Designing a nanobody against a Myxococcota carrier domain

The target is a carrier domain-containing protein from Myxococcota, possibly just one domain of it. The site spans helices and neighbouring loops, mixing hydrophobic side chains with serines and acidic residues.

Target sequence: MEAKAHDAASIQSWCINYVARILDTAPGNINPNVEVERLGLDSSTAVALIMSLEEHLGIELMPELLFEYPTLASISKHLATKLPAAAGGA

Starting nanobody: QVQLQESGGGLVQAGGSLRLSCAASGSVRYVIDADWDRQAPGKQRELVATIKLNGRTEYADSVKGRFTISRDNAKNTVYLQMNSLKPEDTAVYYCNALILLRSRPMDNYWGQGTQVTVSS

Predicted starting complex, target first:
């Protein structure tokens, strides 16, 4: 249940792989410092990313997180500090 | 089951104002994007205003500057403030929303419509 640690790098890598699959491109083509809107995600795809990330991390996420943290890098950094398991170290 | 319910329509004199509401109820996790459309008798349905998840808005040229779309995410409700109303704004107004369900599928829903009648 709380067996795996999540840090900013692992969250970002997961997001990159997810977005690459959605955009049908290689992960190396996904720049995590570009706003997700500019990467080509529409509203439905952006919400799908957040909800899949919610399932992956096991915590409740709000879709509007992308407005405060609009890049994969920034949201990954934020989420790494927010996790209940991260607060306990796991 | 999700339902969208419009309210706030009615009869108003030209130059007046109305505020329409569109409340989403049921298994709603989040209202993602929403539109207001309208249809006058004998005319095609027309997109009036759009609000996106990121808060961006777009308006038909015929209503720009007079209408304002907004949302209250805590209430799962979308609004259309209609000012400086004209007889040509007379129509049934429908809301449409892309909604994230609690069970995770996303889908579009339409309300039943609310009549707006503007008399000269």
């Amino acid at each position: 249940m709380e067996a795996k640690a999540h840090d900013a790098a692992s969250i970002q890598s997961w997001c990159i792989n997810y977005v690459a699959r959605i955009l049908d491109t290689a992960p190396g083509n996904i720049n995590p410092n570009v706003e997700v809107e500019r990467l080509g995600l529409d509203s439905s795809t952006a919400v799908a990313l957040i909800m899949s990330l919610e399932e992956h991390l096991g915590i409740e996420l709000m879709p509007e997180l992308l407005f405060e943290y609009p890049t994969l890098a920034s949201i990954s950094k934020h989420l790494a500090t927010k996790l209940p398991a991260a607060a306990g170290g796991a | 089951q999700v339902q969208l319910q419009e309210s706030g329509g009615g009869l108003v004199q030209a130059g007046g104002s109305l505020r329409l509401s569109c409340a989403a109820s049921g298994s709603v996790r989040y209202v993602i994007d929403a539109d207001w459309d309208r249809q006058a008798p004998g005319k095609q349905r027309e997109l009036v205003a759009t609000i996106k998840l990121n808060g961006r808005t777009e308006y038909a040229d015929s209503v720009k500057g007079r209408f304002t779309i907004s949302r209250d995410n805590a209430k799962n409700t979308v609004y259309l403030q209609m000012n400086s109303l004209k007889p040509e704004d007379t129509a049934v107004y429908y809301c449409n929303a892309l909604i994230l369900l609690r069970s995770r599928p996303m889908d579009n829903y339409w309300g039943q419509g609310t009549q707006v009648t503007v008399s000269s």

Numbering runs sequentially along each chain, without an antibody scheme. All structures and effects on binding here are computed, and none is measured. Each trial makes substitutions in the nanobody and is compared with the parent, the best design so far.

What does p.Tyr30Phe + p.Arg56Ser + p.Met106Glu do, with one substitution in each CDR? It is predicted to bind worse and is dropped. In the parent, Tyr30 lies against target Pro63 and Glu64 and hydrogen-bonds to the latter, Arg56 forms a salt bridge with target Glu37, and Met106 covers target Ser44, Val47 and Ala48. The variant has no reliable modelled position, and no single substitution can be blamed.

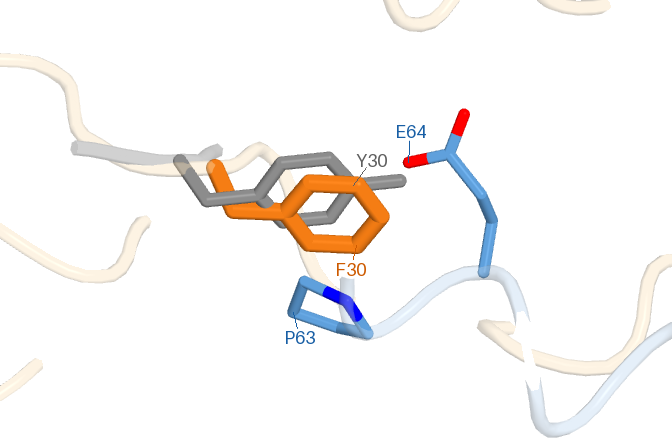
The p.Tyr30Phe substitution beside target Pro63 and Glu64, with the old side chain gray, the new one orange and target residues blue. The close-ups each come from a single predicted structure, whose polar contacts are dashed; only those that persist from model to model count as bonds in the text.

What about p.Arg56Ser alone, in CDR2? Predicted affinity is about the same, so the parent stays. The bridge to target Glu37 disappears, as does the contact of binder Ile32 with target Ser43. The bridge seems dispensable, which suggests that the previous loss involves the other substitutions.

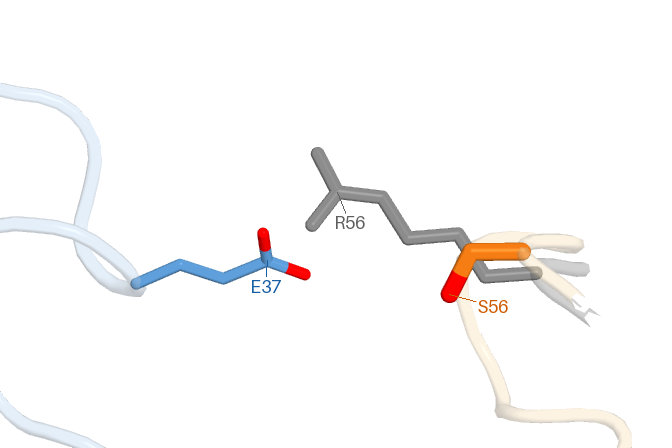
The p.Arg56Ser substitution beside target Glu37.

How does an aromatic ring fare there, in p.Arg56Tyr? It performs about equally in silico and is not kept. Tyr56 makes no lasting target contact, while binder Tyr30 gains one with target Met62. Neither a small nor a large replacement seems to miss the charge.

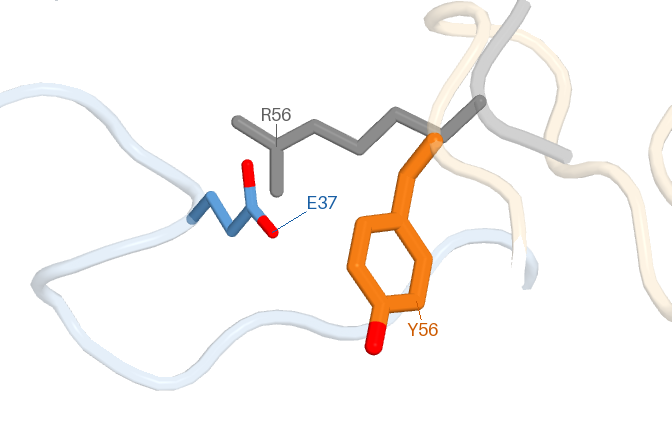
The p.Arg56Tyr substitution beside target Glu37.

What follows from p.Tyr30Met in CDR1? Predicted binding holds level, and the parent remains. Methionine gives up the hydrogen bond to target Glu64 but still rests on Pro63 and Glu64 and also reaches Phe67. Hydrophobic contact may make up for the missing bond.

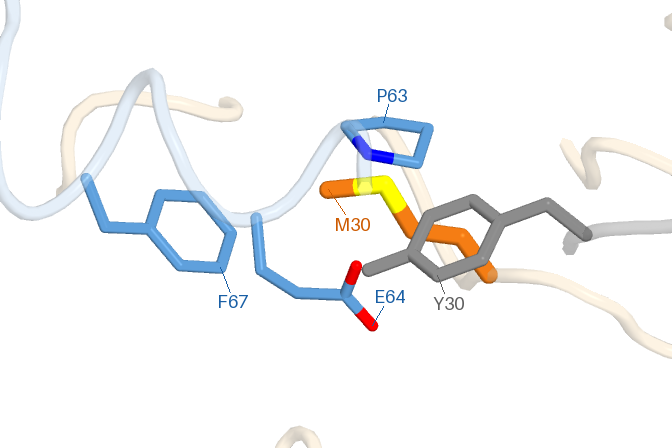
The p.Tyr30Met substitution beside target Pro63, Glu64 and Phe67.

How does p.Leu100Lys in CDR3 compare? Predicted affinity falls, and it is discarded. Leu100 sits against target Met51, whereas the lysine variant cannot be placed with confidence. A charge is probably unwelcome on this hydrophobic patch.

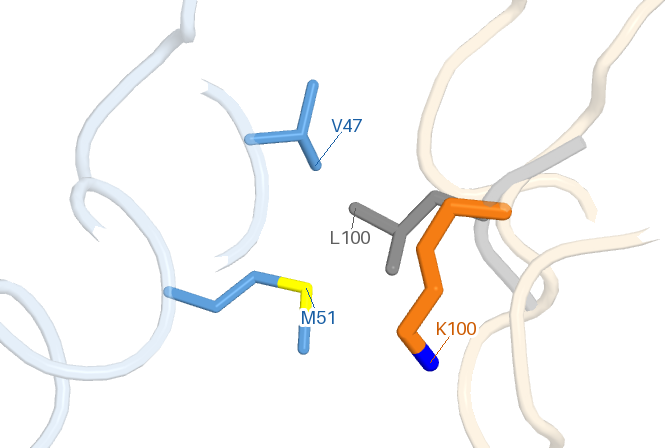
The p.Leu100Lys substitution beside target Val47 and Met51.

What happens with p.Arg29Tyr + p.Leu53His + p.Arg104Val, spread over the three CDRs? It is far less likely to bind, by the model, and is rejected. The parent's Arg29 pairs with target Glu54 and hydrogen-bonds to the Leu61 backbone. Its Leu53 contacts target Pro63 and Phe67, and its Arg104 contacts target Met51. No dependable complex emerges, and the three effects cannot be separated.

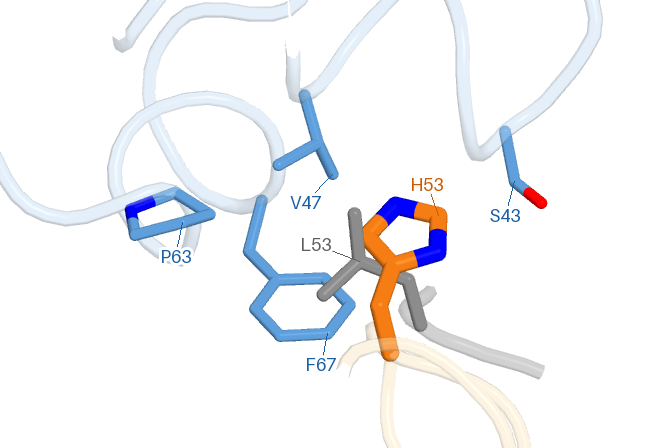
The p.Leu53His substitution beside target Ser43, Val47, Pro63 and Phe67.

What is the effect of p.Arg104Gly in CDR3? Predicted affinity is essentially unchanged, so the parent stands. Glycine loses the contact with target Met51. Binder Arg29 also loses its bond to target Leu61, and binder Tyr30 trades packing on target Glu64 for Met62. The side chain at 104 appears optional.

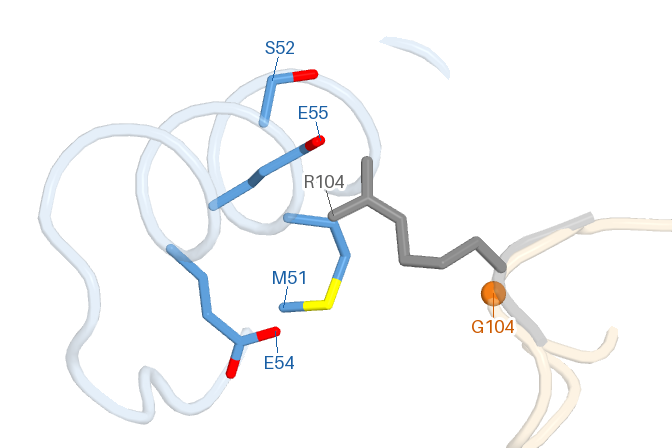
The p.Arg104Gly substitution beside target Met51, Ser52, Glu54 and Glu55.

How does p.Arg29Lys + p.Leu98Asn + p.Met106Thr fare, across CDR1 and CDR3? It underperforms badly in silico and is set aside, with no trustworthy structure. Lysine keeps the charge that pairs with target Glu54 but lacks arginine's hydrogen-bonding geometry. Leu98, which lies on target Ser44, and neighbouring Met106 both become more polar. Any of these could contribute.

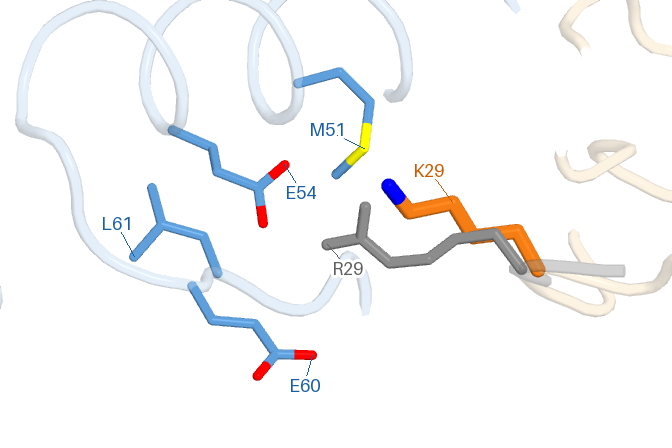
The p.Arg29Lys substitution beside target Met51, Glu54, Glu60 and Leu61.

What does p.Leu100Asn do in CDR3? It is predicted to bind far worse and is dropped. Where leucine meets target Met51, asparagine leaves the binding arrangement uncertain. Since neutral asparagine and charged lysine both lose ground, the likely requirement is a hydrophobic side chain.

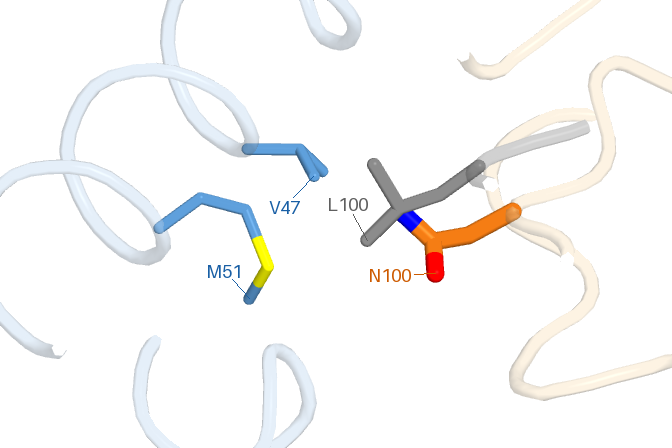
The p.Leu100Asn substitution beside target Val47 and Met51.

How does p.Asp33Asn in CDR1 turn out? It is expected to hurt binding and is not adopted. Asp33 hydrogen-bonds to target Ser43, and the variant has no well-defined placement. The two side chains are similar in size, so the carboxylate, a stronger hydrogen-bond acceptor, may be what matters.

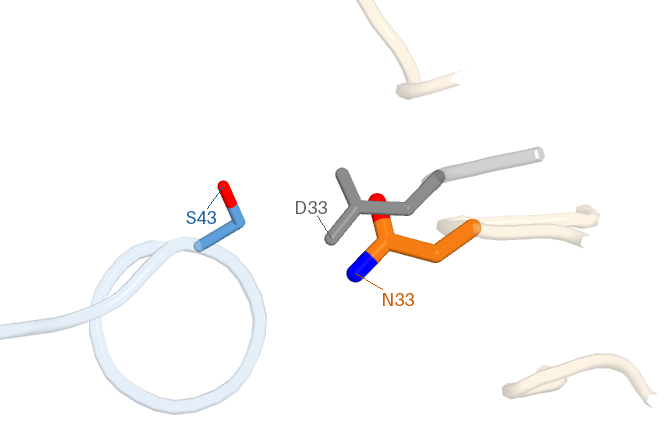
The p.Asp33Asn substitution beside target Ser43.

What comes of p.Asn54Phe in CDR2? Predicted affinity rises, and this design becomes the parent. Asn54 touches target Phe67, whereas the phenyl ring lies against target Val36, Glu37, Ala46 and Leu66. Binder Leu53 loses its contact with Phe67, but covering this largely hydrophobic patch probably outweighs that.

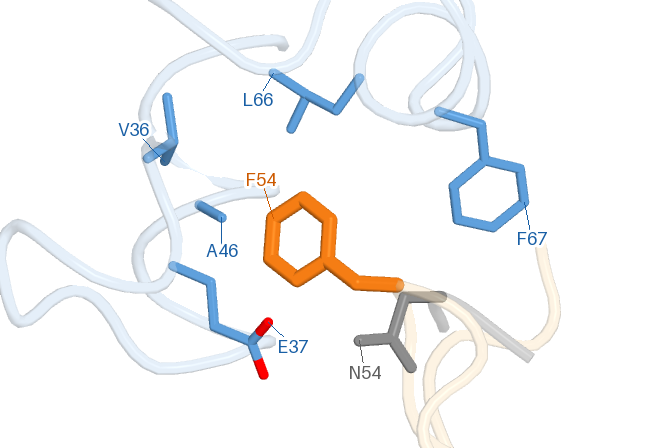
The p.Asn54Phe substitution beside target Val36, Glu37, Ala46, Leu66 and Phe67.

What does p.Met106Pro do in CDR3? It is less likely to bind, by the model, so the Phe54 parent stays. Methionine rests on target Ser44 and Val47, while proline only grazes Val47. Binder Arg104 also loses its packing and backbone hydrogen bond with target Met51. Proline is probably too short to cover the helix, and it may distort the loop.

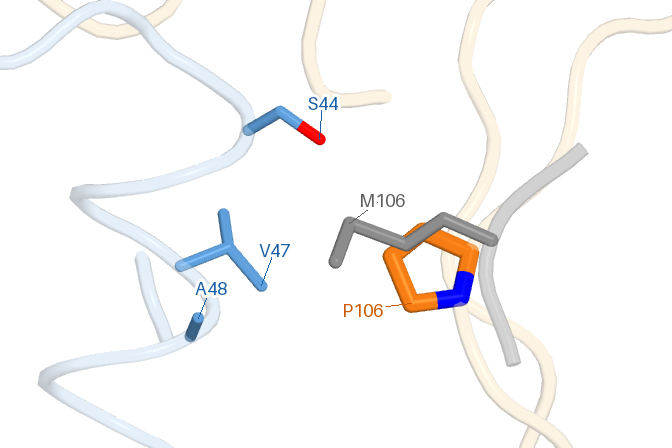
The p.Met106Pro substitution beside target Ser44, Val47 and Ala48.

How does p.Ile32Thr in CDR1 compare? Predicted affinity falls sharply, and it is discarded. Isoleucine contacts target Ser43 and Val47, while threonine retains only Val47. The Ser43 contact also vanishes harmlessly with p.Arg56Ser, so the likelier cause is a smaller, more polar group against Val47.

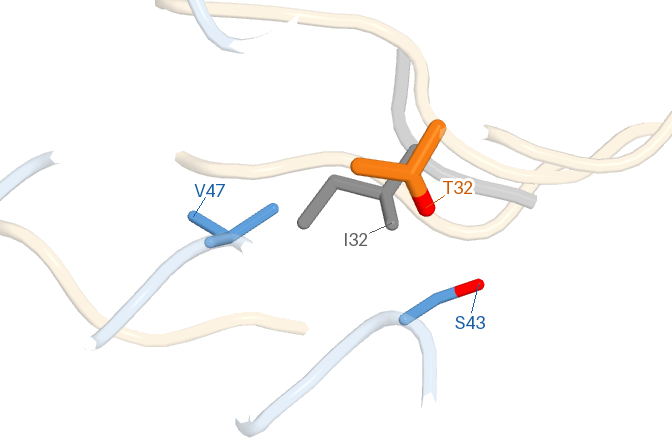
The p.Ile32Thr substitution beside target Ser43 and Val47.

What results from p.Leu53Tyr in CDR2? It is predicted to bind better and becomes the parent, keeping Phe54. Leucine meets target Ser43 and Pro63, and tyrosine adds Ala46, Val47, Glu64, Leu66 and Phe67. It hydrogen-bonds to the Pro63 backbone and, through its own backbone, to Ser43. Binder Leu100 gains target Pro63, while binder Arg104 loses its hold on target Met51. The ring seems to fill a hydrophobic hollow while supplying a polar anchor.

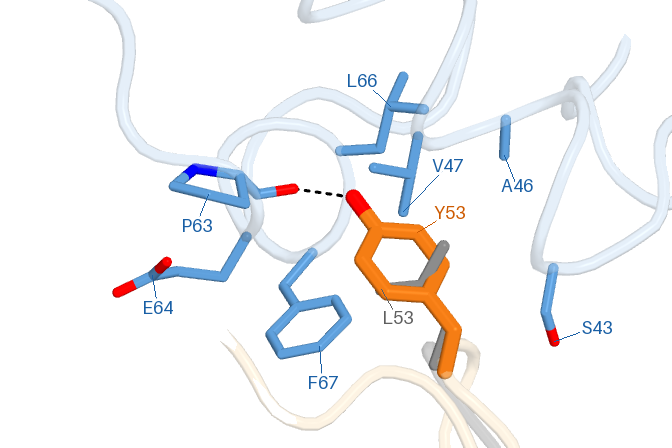
The p.Leu53Tyr substitution beside target Ser43, Ala46, Val47, Pro63, Glu64, Leu66 and Phe67.

What about p.Val31Ile + p.Pro105Thr + p.Asp107Glu, in CDR1 and CDR3? It outperforms the parent in silico, and all three substitutions carry forward. None of these positions steadily touches the target before or after, so contacts do not explain the gain. Loop shape may play a part, but no one substitution can be credited.

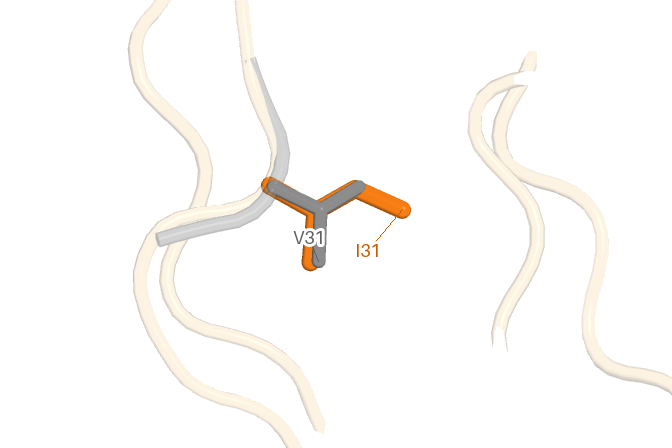
The p.Val31Ile substitution, with no target residue close enough to draw.

What does the charge reversal p.Glu58Lys do in CDR2? Predicted binding is about the same, and the parent is retained. Neither side chain makes a lasting target contact, which probably explains the indifference.

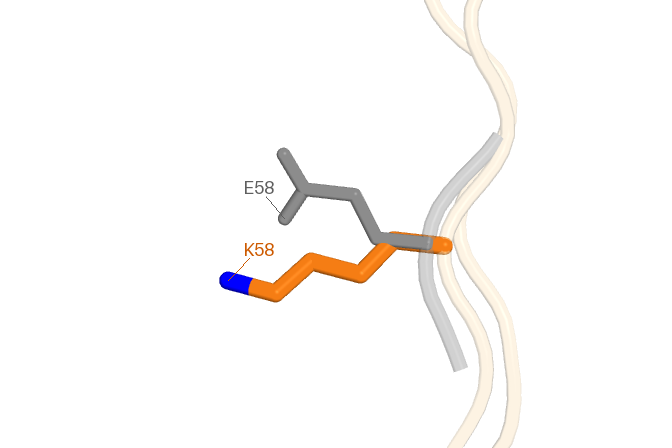
The p.Glu58Lys substitution, with no target residue close enough to draw.

The best design overall is p.Val31Ile + p.Leu53Tyr + p.Asn54Phe + p.Pro105Thr + p.Asp107Glu. It is predicted to bind far better than the starting nanobody, and its interface is modelled with confidence.

Final nanobody: QVQLQESGGGLVQAGGSLRLSCAASGSVRYIIDADWDRQAPGKQRELVATIKYFGRTEYADSVKGRFTISRDNAKNTVYLQMNSLKPEDTAVYYCNALILLRSRTMENYWGQGTQVTVSS

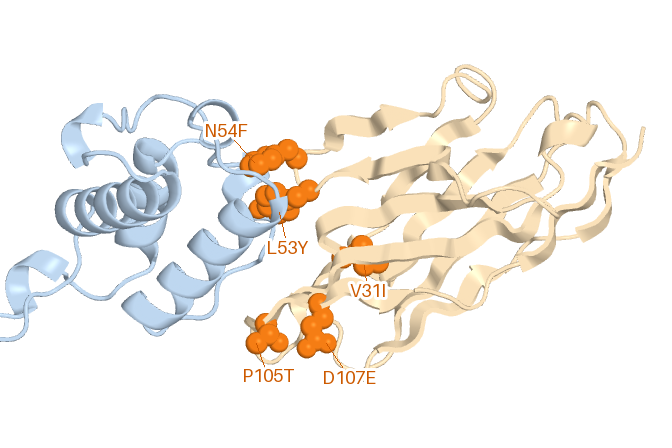
The final complex, with the target pale blue, the binder pale orange and side chains that differ from the start as orange spheres.

The predictions favor aromatic rings in the binder's CDR2: tyrosine at 53, between target Ser43, Val47, Pro63 and Phe67, and phenylalanine at 54, against target Val36, Glu37 and Ala46. They also favor hydrophobic Ile32, Leu100 and Met106 on the binder, all gathered around target Val47, and an aspartate at 33 to bond with target Ser43. Binder Arg29, paired with target Glu54, is sensible to keep, although it is never changed alone.

Binder positions 56, 58 and 104 tolerate the single substitutions tried, and 30 accepts methionine. The changes to avoid, by the model, are polar or charged side chains at 100, threonine at 32, asparagine at 33 and proline at 106.